The target is a monooxygenase from the Mycobacteriaceae. The site considered here is a largely hydrophobic surface where helices meet β-strands, with charged residues around it.

Target sequence: MSEPIVFINVFELAADKVDAFLAGWRKRAEFMAAQPGFVSFRIHRAVVPGARFQLVNVATWESIEALTTATGDDRFQAMIRDAAAEFDAIAYPAVYEVALEV

The binder is a 92-residue miniprotein with this starting sequence: MPKFRARMRLRLLSERRRDHAERMLRDAEEAYAREGISLRYSISEEGGRPVVEVELDFRGSDENFVLVGLLNFLLVEALGSDADFSLTIEEV

Predicted complex (target, then binder):
């Protein structure tokens, strides 16, 4: 039985690039939301001026297999490539399961 | 169980990502070895940009294919590429 997983991606980018990055993110979000096993995502903007990590994306998928199937699509990989080149963002992605919930 | 080889290639956007790439791959090499997956990598230069090449040898279980796909996803997501990213998997 596959376990739900949480994908977290932390973005290091210049603060003056955040609005443009978010505007471009919508197309990626629409693609991912249509994929089997997608549950939800939320992208978070830093509230502290000068934060090194300006954005954090938190996404939930039904399983790690659903995530890897969706992200293996050539269309998705092209979207990541275009966004990274355009904004010079450095991403720190990782996959998690819930370890503690209150 | 059949043996497989996966190869990944990414051309990085700039030298600033070289250290990030090296840390990710070093960590992955250690983690994947614990799963019985041999990972080798190199970071070279082409046209002034770092090029990451990754090779994995593994037995063809469902779990191992998921792990290889996960590494591919994490590398693409983390390192960004403006060149053709390639992933090939072949039985050896």
């Amino acid at each position: 039985m596959s376990e739900p997983i949480v994908f977290i991606n932390v973005f290091e980018l210049a603060a003056d690039k955040v609005d443009a990055f978010l505007a471009g993110w919508r197309k990626r979000a629409e693609f991912m939301a249509a994929q089997p096993g997608f549950v939800s995502f939320r992208i978070h903007r830093a509230v502290v001026p000068g934060a090194r990590f300006q954005l954090v994306n938190v996404a939930t998928w039904e399983s790690i297999e659903a995530l890897t199937t969706a992200t293996g699509d050539d269309r998705f990989q092209a979207m990541i490539r275009d966004a990274a080149a355009e904004f010079d963002a450095i991403a720190y992605p990782a996959v998690y399961e819930v370890a503690l919930e209150v | 169980m059949p043996k497989f080889r996966a190869r990944m290639r990414l051309r990085l956007l700039s030298e600033r990502r070289r250290d990030h790439a090296e840390r990710m791959l070093r960590d992955a090499e250690e983690a994947y070895a614990r799963e019985g997956i041999s990972l080798r990598y190199s970071i070279s230069e082409e046209g002034g940009r770092p090029v990451v090449e990754v090779e994995l040898d593994f037995r063809g279980s469902d779990e191992n294919f998921v792990l290889v796909g996960l590494l591919n996803f994490l590398l693409v997501e983390a390192l960004g590429s403006d060149a053709d990213f390639s992933l090939t998997i072949e039985e050896v």

All structures and outcomes described here come from computational prediction, not from measurement. Each mutant is compared with the baseline, the best design up to that point.

At the start, the binder's second helix lies against a patch that includes target Phe7, Ile64, Phe76, Ile80 and Pro93. From this helix, binder Glu77 forms a hydrogen bond with target Asn9 and a salt bridge with target Arg28. The binder's first helix runs beside the target's loop and strand from Asp88 to Tyr92. Every replacement below is made in the binder.

Relative to the baseline, Ala78Pro makes the predicted interaction with the target far weaker. Ala78, in the second helix, rests against target Pro93, whereas the mutant cannot be placed on the target with confidence. Proline lacks an amide hydrogen and restricts the backbone, so it may distort the helix where it meets the target.

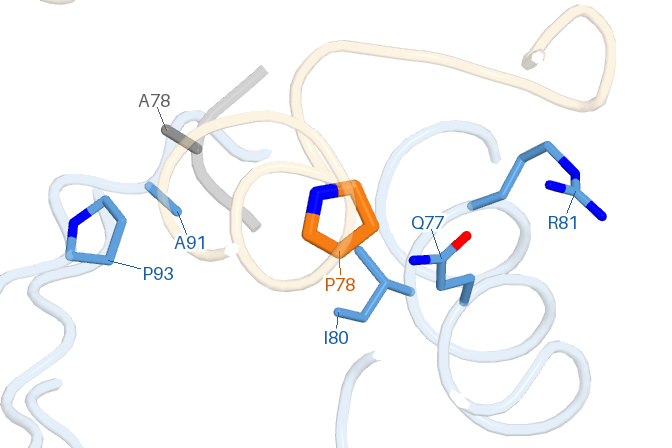
Ala78Pro laid onto the earlier design's pose, with the old side chain in gray, the new one in orange and target residues, including Ile80, Ala91 and Pro93, in blue. The close-ups each come from a single predicted structure, whose polar contacts are dashed; the description keeps to bonds found in a majority of the models.

With Arg17Asp introduced, the predicted affinity falls steeply. Arg17, in the first helix, forms a salt bridge with target Asp88, donates a hydrogen bond to the backbone of Ala89 and lies against Ile90. No reliable binding geometry emerges for the mutant. Aspartate is short, cannot donate that bond and would bring like charges together, any of which could contribute.

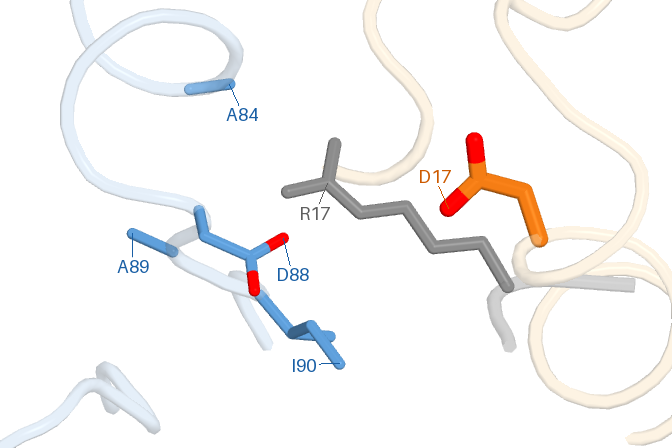
Arg17Asp beside target Asp88, Ala89 and Ile90.

Phe73Thr is predicted to bind much worse than the baseline. The ring of Phe73 projects from the second helix among target Phe7, Leu67, Thr71 and Phe76. The mutant's position on the target is uncertain, but a small, partly polar threonine would probably leave this hydrophobic pocket unfilled.

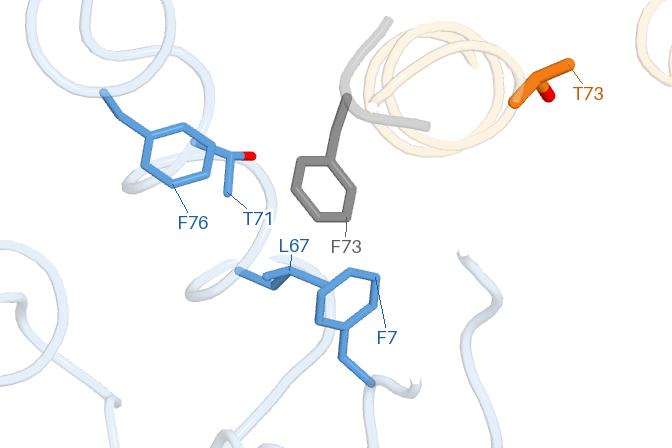
Phe73Thr laid onto the earlier design's pose, among target Phe7, Leu67, Thr71 and Phe76.

Once Val66Thr is made, the binder is expected to grip the target more tightly. Val66, in the second helix, touches target Ile64. Threonine, similar in shape, keeps this contact and also meets Glu65, although binder Glu77 loses touch with target Phe7. The broader contact at position 66 may account for the gain. This mutant becomes the baseline.

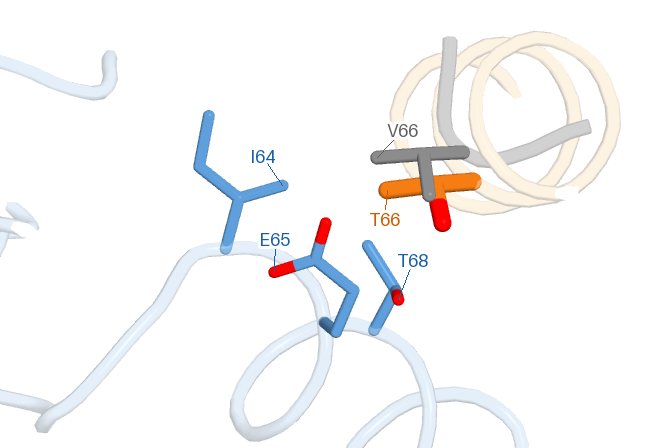
Val66Thr with target Ile64, Glu65 and Thr68.

Leu74Met leaves the modelled interaction about as strong as before. Leu74, in the second helix, sits on target Pro93, and the more flexible methionine reaches on to Ala94 and Val95. Elsewhere, binder Thr66 picks up target Thr68 and binder Glu77 picks up target Ala91, while binder Phe73 loses target Leu67. Either hydrophobic side chain seems adequate, and leucine stays.

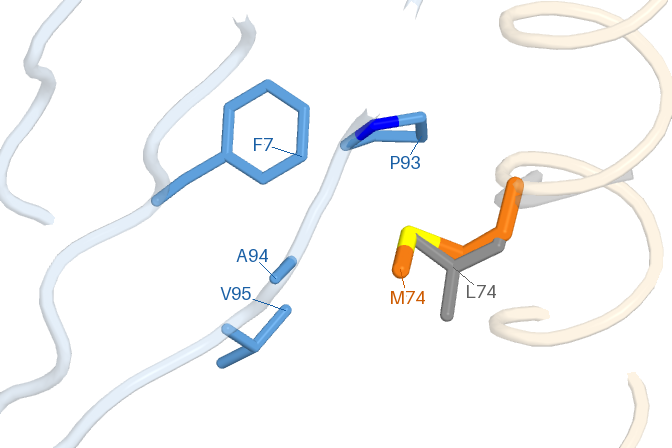
Leu74Met with target Phe7, Pro93, Ala94 and Val95.

When His20Glu is introduced, the predicted affinity falls. His20, in the first helix, hydrogen-bonds to the backbone of target Ala91 and leans on Tyr92, whereas glutamate only grazes Tyr92. Binder Arg16 also loses contact with target Ile90, and binder Arg17 its salt bridge to target Asp88. Removing the histidine ring and its hydrogen bond appears to loosen the neighboring residues too.

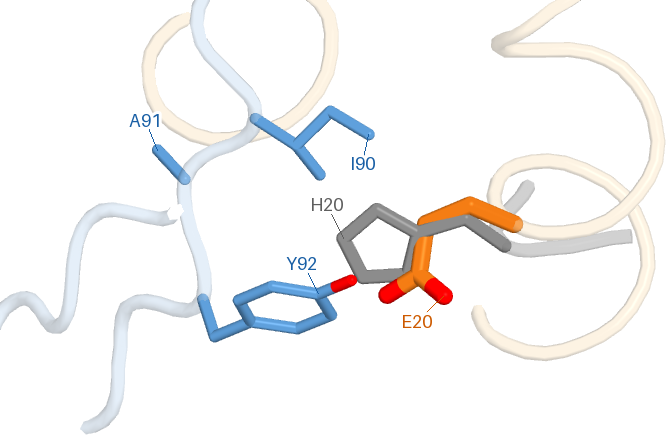
His20Glu next to target Ile90, Ala91 and Tyr92.

Leu74Lys compares very poorly with the baseline in predicted binding. Where leucine covers target Pro93, lysine gives no dependable model of the complex. Since methionine is tolerated, a long, flexible side chain is unlikely to be the problem. The more probable cause is the cost of burying a charge against a nonpolar surface.

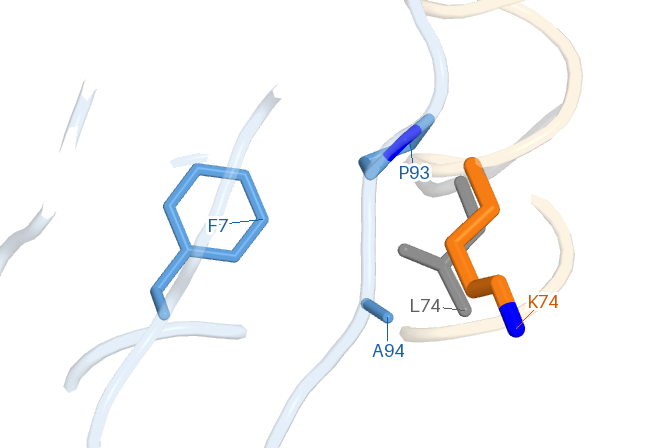
Leu74Lys near target Phe7, Pro93 and Ala94.

With Arg16Tyr in place, the binder is expected to hold the target more loosely. In the baseline, Arg16 of the first helix pairs with the charge of target Asp88, hydrogen-bonds to its backbone and touches Ile90. Tyrosine retains only the Ile90 contact, which binder Arg17 now loses. Binder Leu70 gains target Val95, but this apparently does not make up for the missing polar bonds.

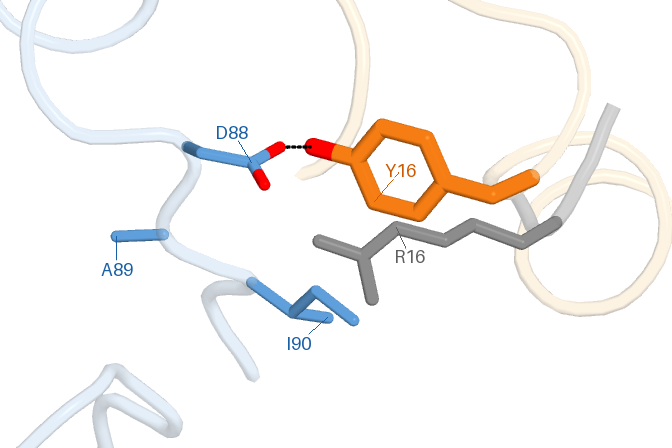
Arg16Tyr alongside target Asp88, Ala89 and Ile90.

Gly80Asp weakens the predicted interaction. Gly80, in the loop after the second helix, barely reaches target Ala84, and aspartate has equally slight contact with target Ala89. These contacts do not explain the loss. The loop may need glycine's conformational freedom, or the new charge may be unwelcome near the target's acidic loop.

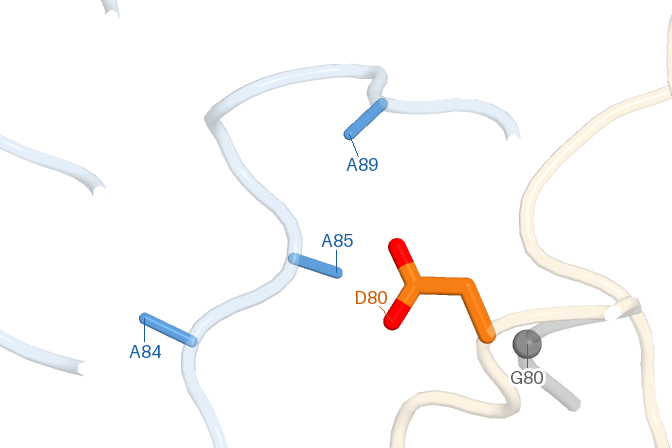
Gly80Asp with target Ala84, Ala85 and Ala89.

On introduction of Ala83Asn, the computed affinity rises. Neither residue makes a lasting contact with the target from this loop position, and the only contact gained is between binder Glu77 and target Ala91. Any effect is presumably indirect, perhaps through the shape of the loop. Asn83 joins Thr66 in the baseline.

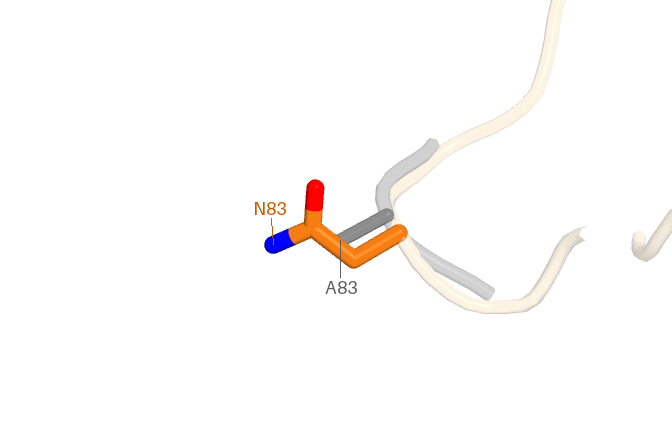
Ala83Asn, with no target residue close enough to be drawn.

Thr66Ile is roughly equivalent to the baseline in predicted binding. Isoleucine touches target Ile64 and Glu65, just as threonine does. The earlier gain over valine therefore need not depend on the hydroxyl group; reaching Glu65 is what the two favored residues share. Threonine is retained.

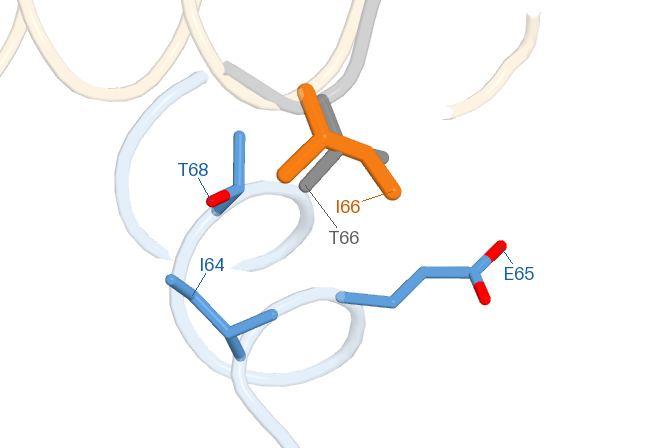
Thr66Ile against target Ile64, Glu65 and Thr68.

Once Phe85Pro is made, the predicted grip on the target is far tighter. Phe85, a loop residue, only brushes target Arg81, whereas proline settles against it. Binder Ala78 also gains a backbone-to-backbone hydrogen bond with target Ala91, replacing the contact that binder Glu77 made there. Proline may stiffen the loop in a shape that seats the end of the helix better. The replacement is carried forward.

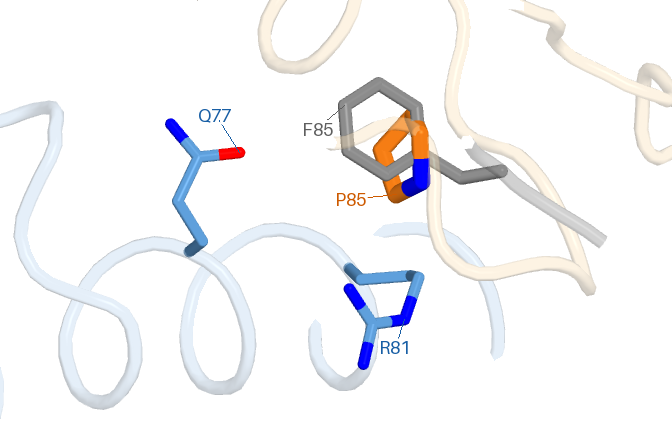
Phe85Pro with target Gln77 and Arg81.

Relative to this baseline, Leu13Tyr makes the modelled interaction much weaker. Leu13, in the loop before the first helix, lies on target Ala84 and Ala85. Tyrosine keeps these contacts and adds a hydrogen bond to the backbone of target Arg81. Binder Leu70 and Phe73 gain contact with target Thr68 and Leu67, respectively, while binder Glu77 loses target Ile80. The contacts alone do not account for so large a drop, though the bulkier ring may shift the binder.

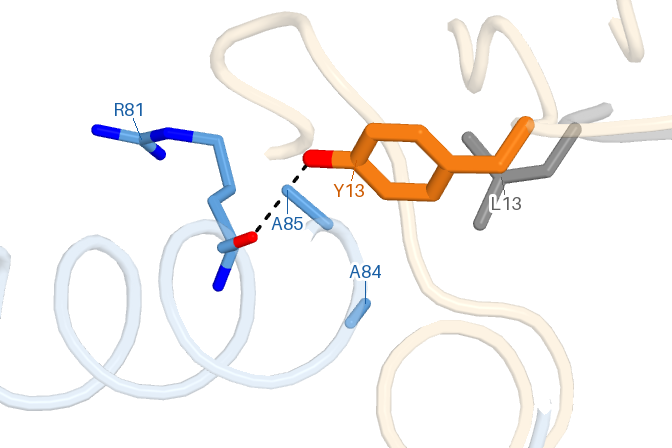
Leu13Tyr with target Arg81, Ala84 and Ala85.

With Ser81Leu introduced, the predicted affinity holds about steady. Serine and leucine alike make only glancing contact with target Arg81 from this loop position. Binder Val76 gains target Gln77, while binder Pro85 loses its hold on target Arg81. The added hydrophobic bulk seems to find little to cover, and serine remains.

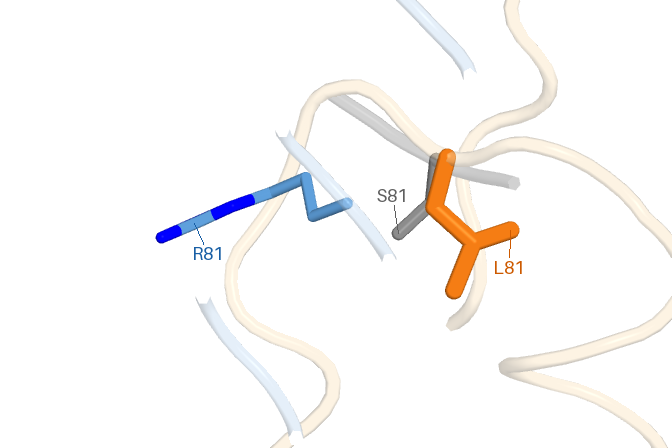
Ser81Leu near target Arg81.

Ala78Tyr is computed to bind far worse than the baseline. Alanine touches target Pro93 and now bonds through its backbone to target Ala91. Tyrosine spreads over Ala91, Tyr92 and Pro93 but gives up that hydrogen bond. Binder His20 loses target Ala91 and Tyr92, and binder Arg17 loses target Ile90. New contacts elsewhere, including a salt bridge from binder Asp84 to target Arg81, do not compensate. The ring probably wedges the first helix away from the strand. Together with the proline result, this suggests that position 78 needs a small residue with an ordinary backbone.

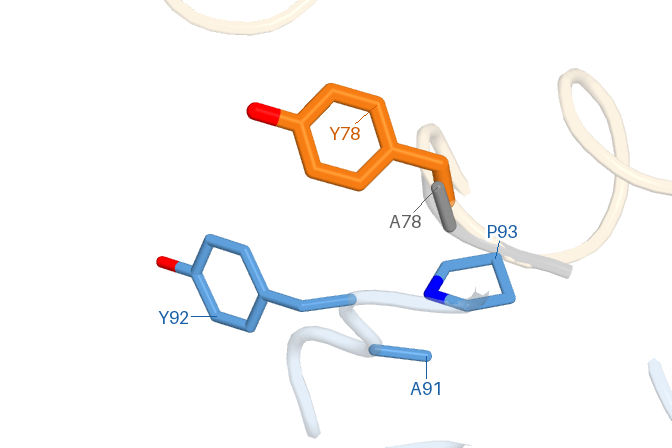
Ala78Tyr against target Ala91, Tyr92 and Pro93.

After Val76Leu, the binder is expected to grip about as tightly as the baseline does. Val76, in the second helix, touches target Ile80, and leucine extends to Gln77 and Arg81 as well. Binder Asn72 gains a hydrogen bond to target Gln77, but binder Leu13 loses target Ala85 and binder Glu77 loses target Ile80. The gains and losses may cancel, and valine is kept.

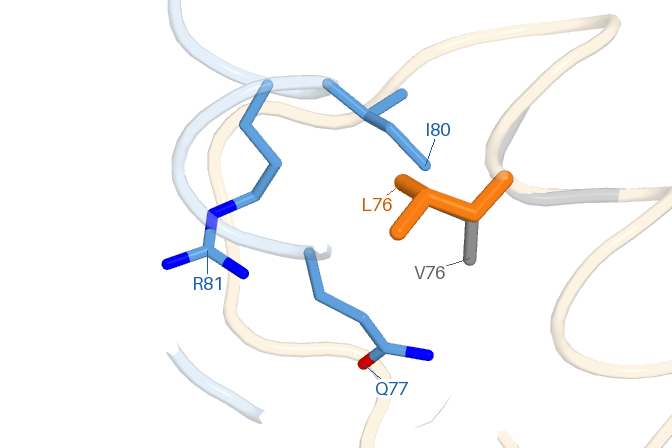
Val76Leu with target Gln77, Ile80 and Arg81.

The best design overall is Val66Thr + Ala83Asn + Phe85Pro. It is predicted to bind far better than the starting design, and its interface is modelled with confidence.

Final sequence: MPKFRARMRLRLLSERRRDHAERMLRDAEEAYAREGISLRYSISEEGGRPVVEVELDFRGSDENFTLVGLLNFLLVEALGSDNDPSLTIEEV

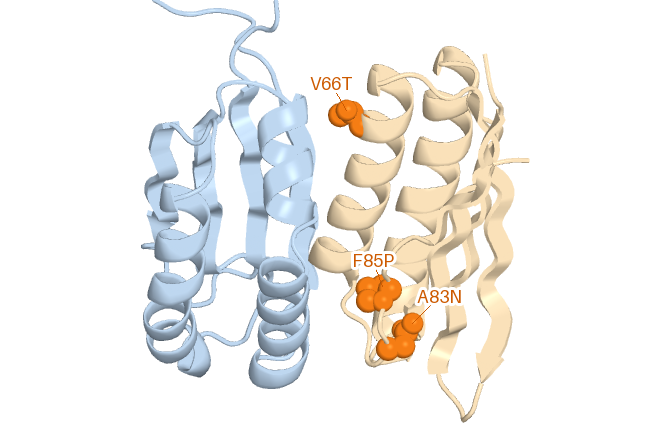
The whole final complex, with the target in pale blue, the binder in pale orange and the side chains that differ from the start as orange spheres.

For this target, the predictions favor a hydrophobic face on the binder's second helix. It carries a large nonpolar side chain, phenylalanine, at position 73 for the pocket beside target Phe7 and Phe76, leucine or methionine at 74 over target Pro93, and valine or leucine at 76 against target Ile80. Position 66 takes threonine or isoleucine, and alanine at 78 lets the backbone approach target Ala91. Binder Glu77 keeps its polar bonds to target Asn9 and Arg28, although no mutant tests their importance.

On the first helix, the predictions favor arginines at 16 and 17 facing target Asp88 and histidine at 20 for the backbone of target Ala91. In the binder's loops they favor leucine at 13, glycine at 80, asparagine at 83 and proline at 85. They disfavor acidic residues at 17, 20 and 80, lysine at 74, a small polar residue at 73, proline at 78, and tyrosine at 13, 16 or 78. A larger side chain that touches more of this target does not, for that reason alone, improve the predicted binding.